# Side-chain choices in an antibody against a YlxR domain-containing protein

The surface this antibody Fv covers is mostly a helix, together with a nearby strand and loop, on a YlxR domain-containing protein from Corynebacterium.

Target sequence: MTASRVTNPNSTTHTPAPTRTCIATKQRRNCSELLRIVATTRSDGSVAVVADPRRRMQGRGAWITPTLKAWEIADKRRAFGRALKVSTQVDAFPVKQFIATHYEAAEVFAPAGDVRVAKQGGRKNDNRKT

Starting design: VH: QVQLQESGPGLVKPSETLSLTCTVSGFSIKDNAWHWVRQAPGKGLEWLGVILVGSYIDYNTPFTSRLTISVDTSKNQFSLKLSSVTAADTAVYYCARSLRQAFDHWGQGTLVTVSS VL: EIVLTQSPDFQSVTPKEKVTITCRASQSVGRRLHWYQQKPDQSPKLLIKHASTLESGIPSRFSGSGSGTDFTLTINSLEAEDAATYYCQQNADFPFTFGQGTKLEIK

In silico complex, binder last:
């Protein structure tokens, strides 16, 4: 008699992974779905927000869904400085650049005529019933 | 057109520091991500680390104590220093660019031999 | 770290034949799996990105498929110049890793 198929269909383990709140969406997600970000001071005294994908940088961190859409939401809402408890204006472009280089589909950086956007028919609004 | 060229000494004594520079032309190193990859003779490819200027630096785990990647934006160059080398560090060293998550441009590679 | 295991390690093939190379990841990489060709004494050359997208300038006889943990590179009609070593590479998680390589030779 084998019991090898008695594992829960949802997961091989139910050990809870830590959850964090995405600063852009305000939704809690498993840490594995989010990018850790940290404020750092540049040599000229300005404050930048940088990616910490290995989760090893010292200091206060925040968490963001690693998409350019989430970055834009966080930037528009001024969420980076608020979440990282920085009273001065922050430069979050390093996070945008990291997401675009390492997480987003190539279409974000694609020149004209490259691989079609993954949603190659999804922007056409014709025949939608909404 | 983007081109990458490795330069540096081809022979390094054990315990010394291996130092290489990648000169980038046709594109600014302030954009995209720049990597070092090596290949021991007869072996496969090994990722060493990455720099994304002003944004991110990371090293493969075995190298975190010995490897430094740095950039000189005025010369459009990025560099590798690997300290305390042994014969196991003998390899062809490549610099590479990643765009859209893949390594789309590579230098020609330079062989570095670690020998007494 | 994510281990990529290629199969076979070596294959001797006849021109015009279909060749299939597999890459298995130790955990899901989604579609963040790329294929490179390396000829003797040359740098690697990107063939396929994101599992299945052909890089510009690469002949259409090359194709890629798969997602998650199991991936395939296919050469539909092998040409003599395709004799090389082929590597898969993932960028789903740091550190980035490569498969051990598959060497193709022409009979």
């Amino acid at each position: 008699m084998t019991a090898s198929r008695v594992t829960n269909p949802n997961s091989t383990t139910h050990t809870p992974a830590p959850t964090r709140t995405c600063i852009a969406t305000k939704q809690r997600r498993n840490c594995s779905e989010l990018l850790r970000i940290v404020a750092t001071t540049r040599s000229d005294g300005s404050v930048a927000v940088v990616a910490d994908p290995r989760r090893r940088m010292q200091g206060r961190g925040a968490w963001i869904t690693p998409t350019l859409k989430a970055w834009e939401i966080a930037d528009k809402r001024r969420a980076f400085g608020r979440a990282l408890k920085v009273s001065t204006q922050v430069d979050a472009f390093p996070v945008k650049q990291f997401i675009a280089t390492h997480y987003e589909a190539a279409e974000v950086f694609a020149p004209a005529g490259d691989v079609r956007v993954a949603k190659q028919g999804g922007r056409k609004n014709d025949n939608r019933k909404t | 057109q983007v081109q990458l060229q490795e330069s540096g000494p081809g022979l390094v004594k054990p315990s010394e520091t291996l130092s290489l520079t990648c000169t980038v032309s046709g594109f600014s190193i302030k954009d995209n991500a720049w990597h070092w990859v090596r290949q021991a003779p007869g072996k496969g490819l090994e990722w060493l680390g990455v720099i994304l200027v002003g944004s991110y630096i990371d090293y493969n785990t075995p190298f975190t104590s010995r490897l430094t990647i740095s950039v000189d934006t005025s010369k459009n160059q990025f560099s590798l220093k690997l300290s305390s080398v042994t014969a196991a560090d003998t390899a062809v060293y490549y610099c590479a660019r990643s765009l859209r998550q893949a390594f789309d441009h590579w230098g020609q590679g330079t062989l570095v031999t670690v020998s007494s | 770290e994510i281990v990529l295991t290629q199969s076979p390690d070596f294959q001797s093939v006849t021109p015009k034949e279909k060749v299939t190379i597999t890459c298995r990841a130790s955990q899901s990489v989604g579609r963040r799996l790329h294929w490179y060709q390396q000829k003797p004494d040359q740098s690697p050359k990107l063939l396929i990105k994101h599992a299945s997208t052909l890089e510009s300038g690469i002949p259409s006889r090359f194709s890629g498929s798969g997602s998650g943990t199991d991936f395939t590179l296919t050469i539909n009609s092998l040409e003599a110049e395709d004799a090389a070593t082929y590597y898969c590479q993932q960028n789903a998680d740091f550190p980035f890793t490569f498969g051990q390589g598959t060497k193709l030779e022409i009979k």

Every structure here is computed, and every binding outcome is inferred from those structures rather than measured. Antibody residues are marked heavy or light and numbered sequentially along each chain.

At the start, heavy CDR-H2 lies across target Pro53, Arg54, Pro94, Gln97 and Phe98, while CDR-H3 and the light chain reach the helix's far end, around target His102 and Tyr103.

## Design 1: light F94L

Would light F94L bind better or worse than the starting design?

Result: Far worse; predicted binding drops sharply. Light Phe94, in CDR-L3, nestles against target Pro53, Arg54, Phe98 and His102, bridging loop and helix. The leucine variant cannot be placed reliably, so its contacts are unknown, but a smaller side chain without a flat ring probably fails to span this site. Phenylalanine stays.

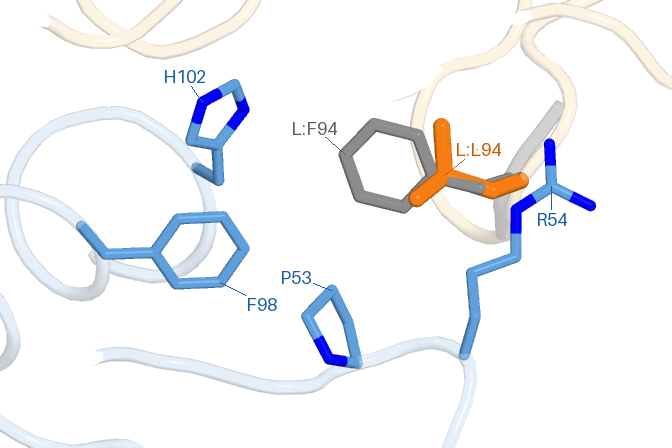
Light F94L laid onto the earlier pose, with the old side chain gray, the new one orange, and target Pro53, Arg54, Phe98 and His102 blue. Here and below, any dashes link polar atoms that lie close in one sampled model; the text goes by what most predictions agree on, which may be fewer bonds.

## Design 2: heavy S55A

Does heavy S55A damage binding to the target?

Result: It doesn't; predicted binding improves. Heavy Ser55, in CDR-H2, touches target Pro94 and hydrogen-bonds to its backbone. Alanine gives up that bond but rests against both Pro94 and Gln97. The pose shifts, and heavy Gln101 gains a hydrogen bond to the backbone of target His102. A small nonpolar group may suit the proline ring better than a hydroxyl does. The substitution is carried forward.

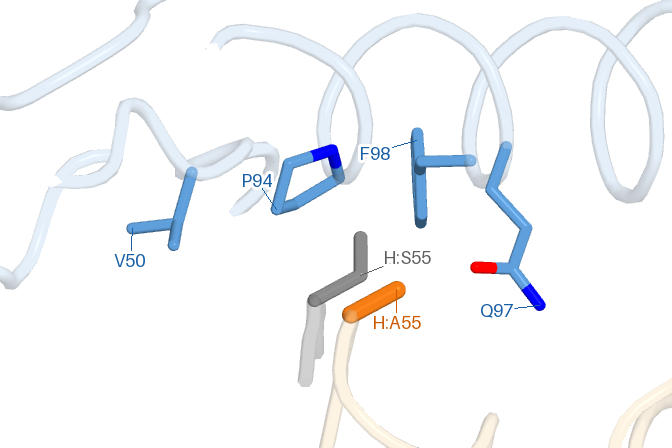
Heavy S55A beside target Val50, Pro94, Gln97 and Phe98.

## Design 3: heavy A33M

Does heavy A33M give a better, worse or equivalent binder?

Result: A far better binder, by prediction. Heavy Ala33, in CDR-H1, only grazes target Thr101, whereas methionine lies against Thr101 and His102. In the adjusted pose, heavy Arg100 gains a backbone-to-backbone hydrogen bond with target Thr101, and heavy Leu52 loses contact with that threonine. The long, flexible side chain plausibly fills space that alanine leaves empty. This becomes the best design so far.

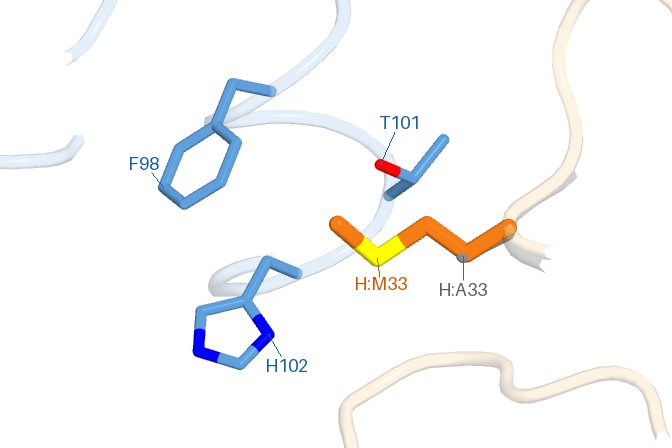
Heavy A33M with target Phe98, Thr101 and His102, the old binder laid onto the new pose.

## Design 4: heavy R100G

If we make heavy R100G, do we lose affinity?

Result: No, predicted affinity is about the same. Heavy Arg100, in CDR-H3, leans on target Glu104 and Ala105. Glycine loses those contacts but keeps the bond to target Thr101, which needs only backbone. As the pose shifts, gains such as heavy Leu99 meeting target Glu107 may offset losses such as heavy Gln101's bond to target His102. Arginine is retained.

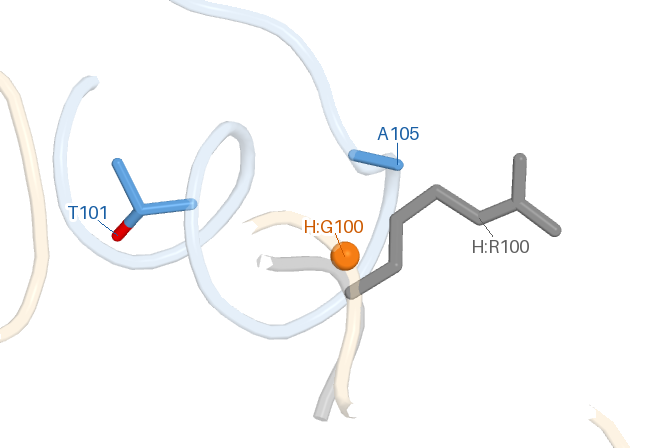
Heavy R100G with target Thr101 and Ala105, the old binder laid onto the new pose.

## Design 5: light K49N and N91G

Do light K49N and N91G together make this binder stickier?

Result: Yes, it is predicted to be stickier. Light position 49, in the framework, makes no lasting target contact as lysine or asparagine. Light position 91, in CDR-L3, only brushes target His102 before and after. The pose shifts, but the contacts do not explain the gain, and neither substitution can be credited alone. Both are carried forward.

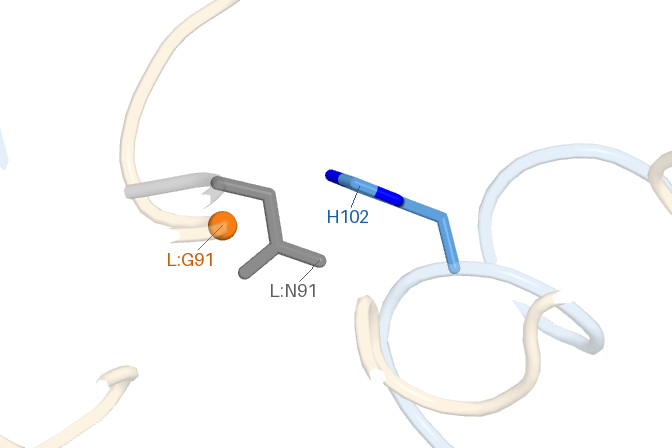
Light N91G beside target His102.

## Design 6: heavy G54H

Would heavy G54H bind better or worse than the best design so far?

Result: Neither; predicted binding is about the same. Glycine and histidine at this CDR-H2 position both just skim target Pro94, although a shift in pose brings heavy Asp58 against target Arg54. The added ring seems to find little to hold. Glycine stays.

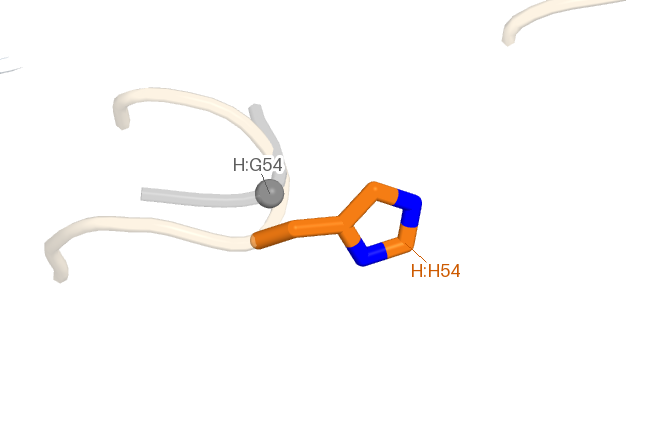
Heavy G54H, with no target residue close enough to be drawn.

## Design 7: heavy D104I

Does heavy D104I damage binding?

Result: It doesn't; modelled binding is stable. Neither aspartate nor isoleucine at this CDR-H3 position engages the target consistently, which may be why removing the charge matters little. As the pose moves, heavy Asp31 replaces heavy Lys30 as a hydrogen-bond partner of target Gln97, and heavy Asp58 settles against target Arg54. The substitution is not kept.

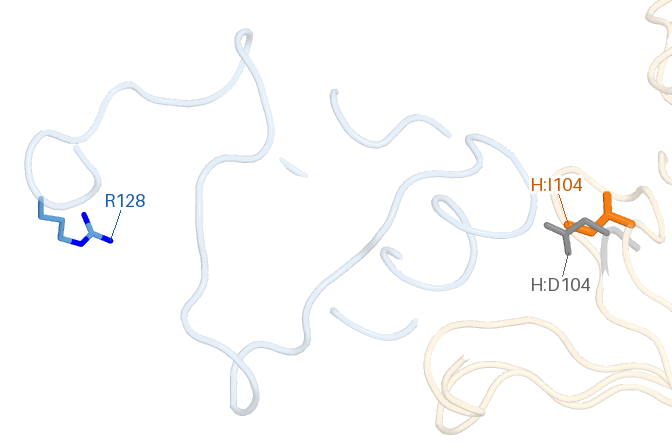
Heavy D104I with target Arg128.

## Design 8: light P95W

Is the light P95W variant a better binder, a worse one, or equivalent?

Result: A worse binder, by prediction. Light Pro95, in CDR-L3, hardly reaches target Arg54, while tryptophan presses against it. The pose changes: light Ser56 meets target Lys124, and light Arg32 loses its packing against target Tyr103. Proline restricts the backbone and may hold neighboring light Phe94 in place, a role that extra contact would not replace. Proline stays.

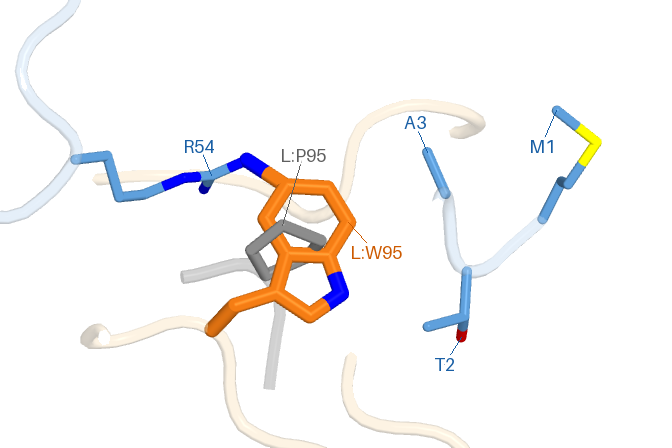
Light P95W with target Met1, Thr2, Ala3 and Arg54.

## Design 9: heavy N32S

If we make heavy N32S, does affinity fall?

Result: No, computed affinity is kept. Asparagine and serine at this CDR-H1 position each make only glancing contact with target Thr101. Despite a shift in pose, exchanging small polar groups here appears to change little. The best design so far is unchanged.

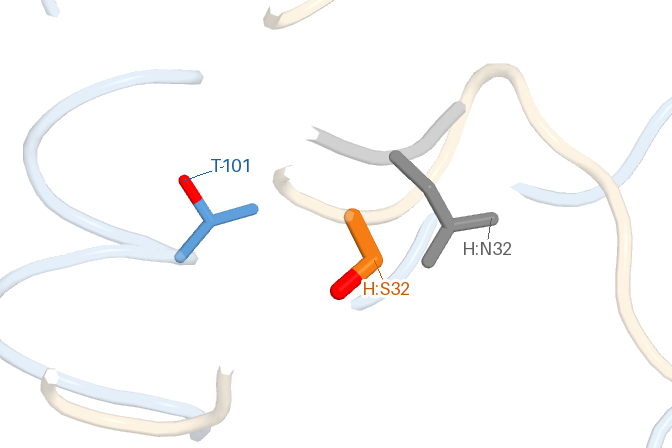
Heavy N32S beside target Thr101.

## Design 10: heavy L99Y

Does heavy L99Y make the antibody stickier to the target?

Result: No, it is predicted to be about equally sticky. Heavy Leu99, in CDR-H3, sits against target Ala105. Tyrosine instead brushes Ala100, Thr101, Glu104, Ala105 and Ala106, and this broad, faint contact seems worth about as much as leucine's firmer one. Leucine is retained.

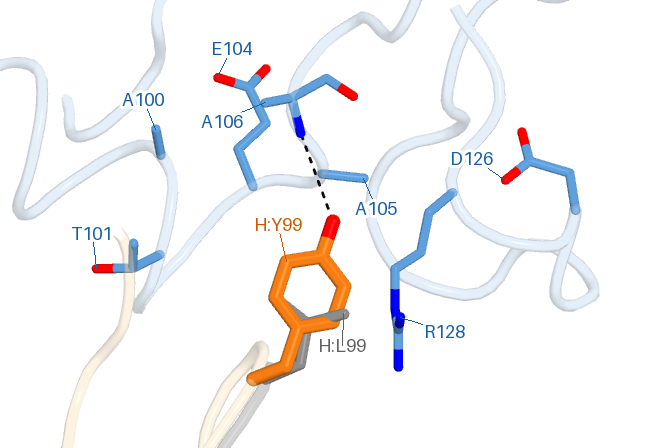
Heavy L99Y with target residues including Ala100, Thr101, Glu104, Ala105 and Ala106.

## Design 11: heavy D31Y and M33T

Would a variant with heavy D31Y and M33T bind better or worse than the best design so far?

Result: Far worse; predicted binding drops steeply. In CDR-H1, heavy Asp31 grazes target Gln97 and Thr101, while heavy Met33 now lies against target Phe98 and His102. After substitution, the tyrosine meets target Lys129 and the threonine meets Thr101. The pose shifts, and heavy Asp58 and Thr61 gain contacts with target Arg54. Losing methionine's reach to the aromatic rings is a plausible cause, consistent with Design 3, but the tyrosine may contribute too. Neither is kept.

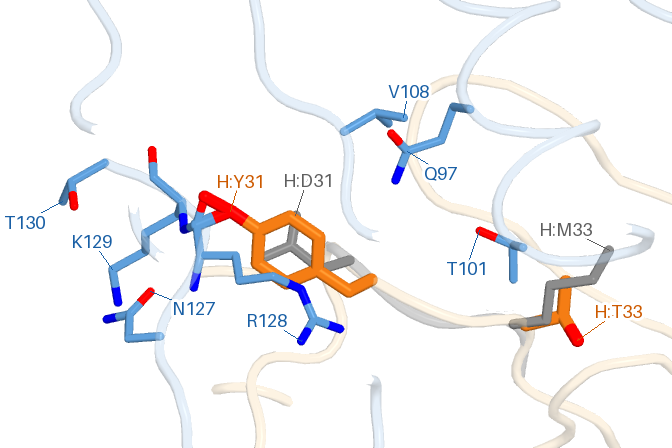
Heavy D31Y and M33T with target residues including Gln97, Thr101 and Lys129, the old binder laid onto the new pose.

## Design 12: heavy L99F

Does heavy L99F harm binding?

Result: It doesn't; predicted binding holds steady. In a shifted pose, phenylalanine keeps leucine's contact with target Ala105 and adds Thr101. Together with the tyrosine variant, this suggests that the position accepts a ring without profiting from it. Leucine stays.

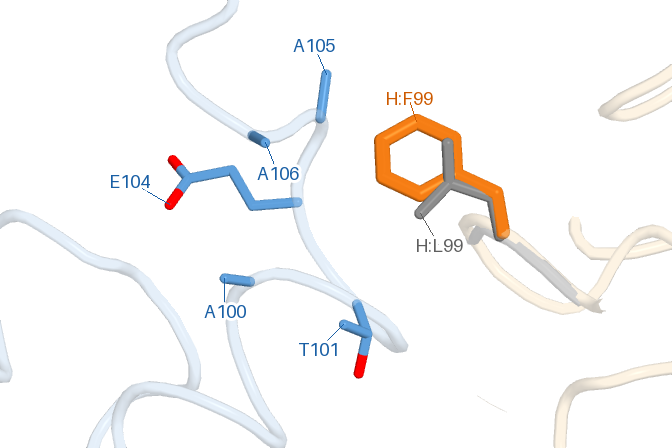
Heavy L99F with target Ala100, Thr101, Glu104, Ala105 and Ala106, the old binder laid onto the new pose.

## Design 13: light P95E

Does light P95E yield a better, worse or equivalent binder?

Result: A worse binder, as modelled. Where proline scarcely meets target Arg54, glutamate lies against it and forms a salt bridge. The pose shifts, heavy Asp58 closes on the same arginine, and target Gln97 trades its hydrogen bond with heavy Lys30 for one with heavy Asp31. Since both an aromatic and an acidic replacement fare worse despite added contact, losing proline's backbone constraint is the likely shared cause. Proline is retained.

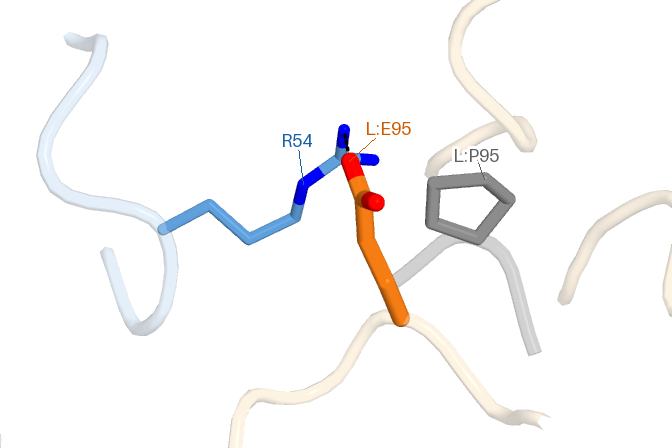
Light P95E beside target Arg54.

## Design 14: heavy Q101N and light P95Y

If we make heavy Q101N and light P95Y, do we lose affinity?

Result: Yes, predicted affinity falls greatly. Heavy Gln101, in CDR-H3, touches target His102 and hydrogen-bonds to its backbone; the shorter asparagine keeps the contact but not the bond. Light Tyr95 rests on target Arg54, which proline only grazes, while heavy Tyr59 loses its backbone hydrogen bond to that arginine. New contacts from heavy Asp31 to target Val108 and light Phe94 to target Tyr103 do not compensate. The lost bonds and missing proline may all matter, and their effects cannot be separated. Neither substitution is kept.

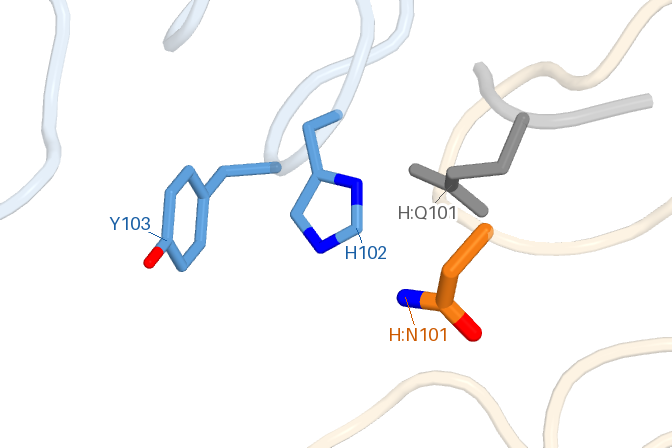
Heavy Q101N with target His102 and Tyr103.

## Heavy A33M and S55A with light K49N and N91G

The overall best is Design 5, which carries these substitutions and is predicted to bind far better than the start, with a confidently modelled interface.

Final design: VH: QVQLQESGPGLVKPSETLSLTCTVSGFSIKDNMWHWVRQAPGKGLEWLGVILVGAYIDYNTPFTSRLTISVDTSKNQFSLKLSSVTAADTAVYYCARSLRQAFDHWGQGTLVTVSS VL: EIVLTQSPDFQSVTPKEKVTITCRASQSVGRRLHWYQQKPDQSPKLLINHASTLESGIPSRFSGSGSGTDFTLTINSLEAEDAATYYCQQGADFPFTFGQGTKLEIK

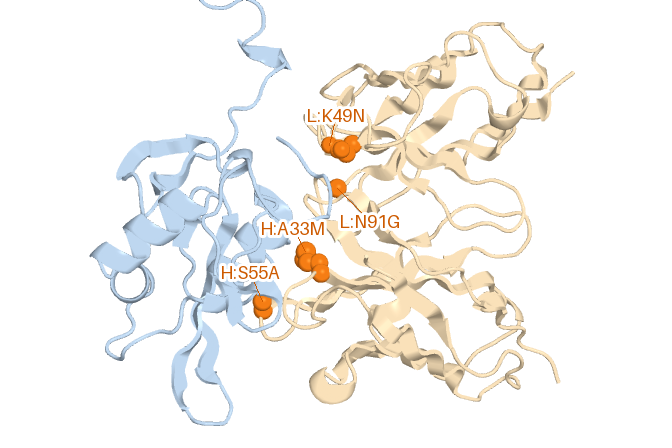
The whole final complex, with the target pale blue, the binder pale orange, and side chains that differ from the start as orange spheres.

## What this target wants from a binder

The predictions favor nonpolar cover over target Pro53, Phe98 and His102: an aromatic ring at light 94 and a long methionine at heavy 33, accompanied by heavy Leu52, heavy Tyr56 and light Phe96. Beside target Pro94, they prefer alanine to serine at heavy 55. They also favor light Asn49 and Gly91 as a pair, for reasons the contacts leave open.

Polar contacts surround this core. Heavy Asp58 and the backbone of heavy Tyr59 hold target Arg54, the backbones of heavy Lys30 and Arg100 bond to target Gln97 and Thr101 respectively, and heavy Gln101 reaches the backbone of target His102.

The predictions argue against shrinking light Phe94 to leucine, replacing light Pro95 even to gain a salt bridge, or making the paired changes that shorten heavy Met33 or Gln101. The substitutions tried at heavy 32, 54, 99, 100 and 104 are tolerated but bring no clear predicted gain.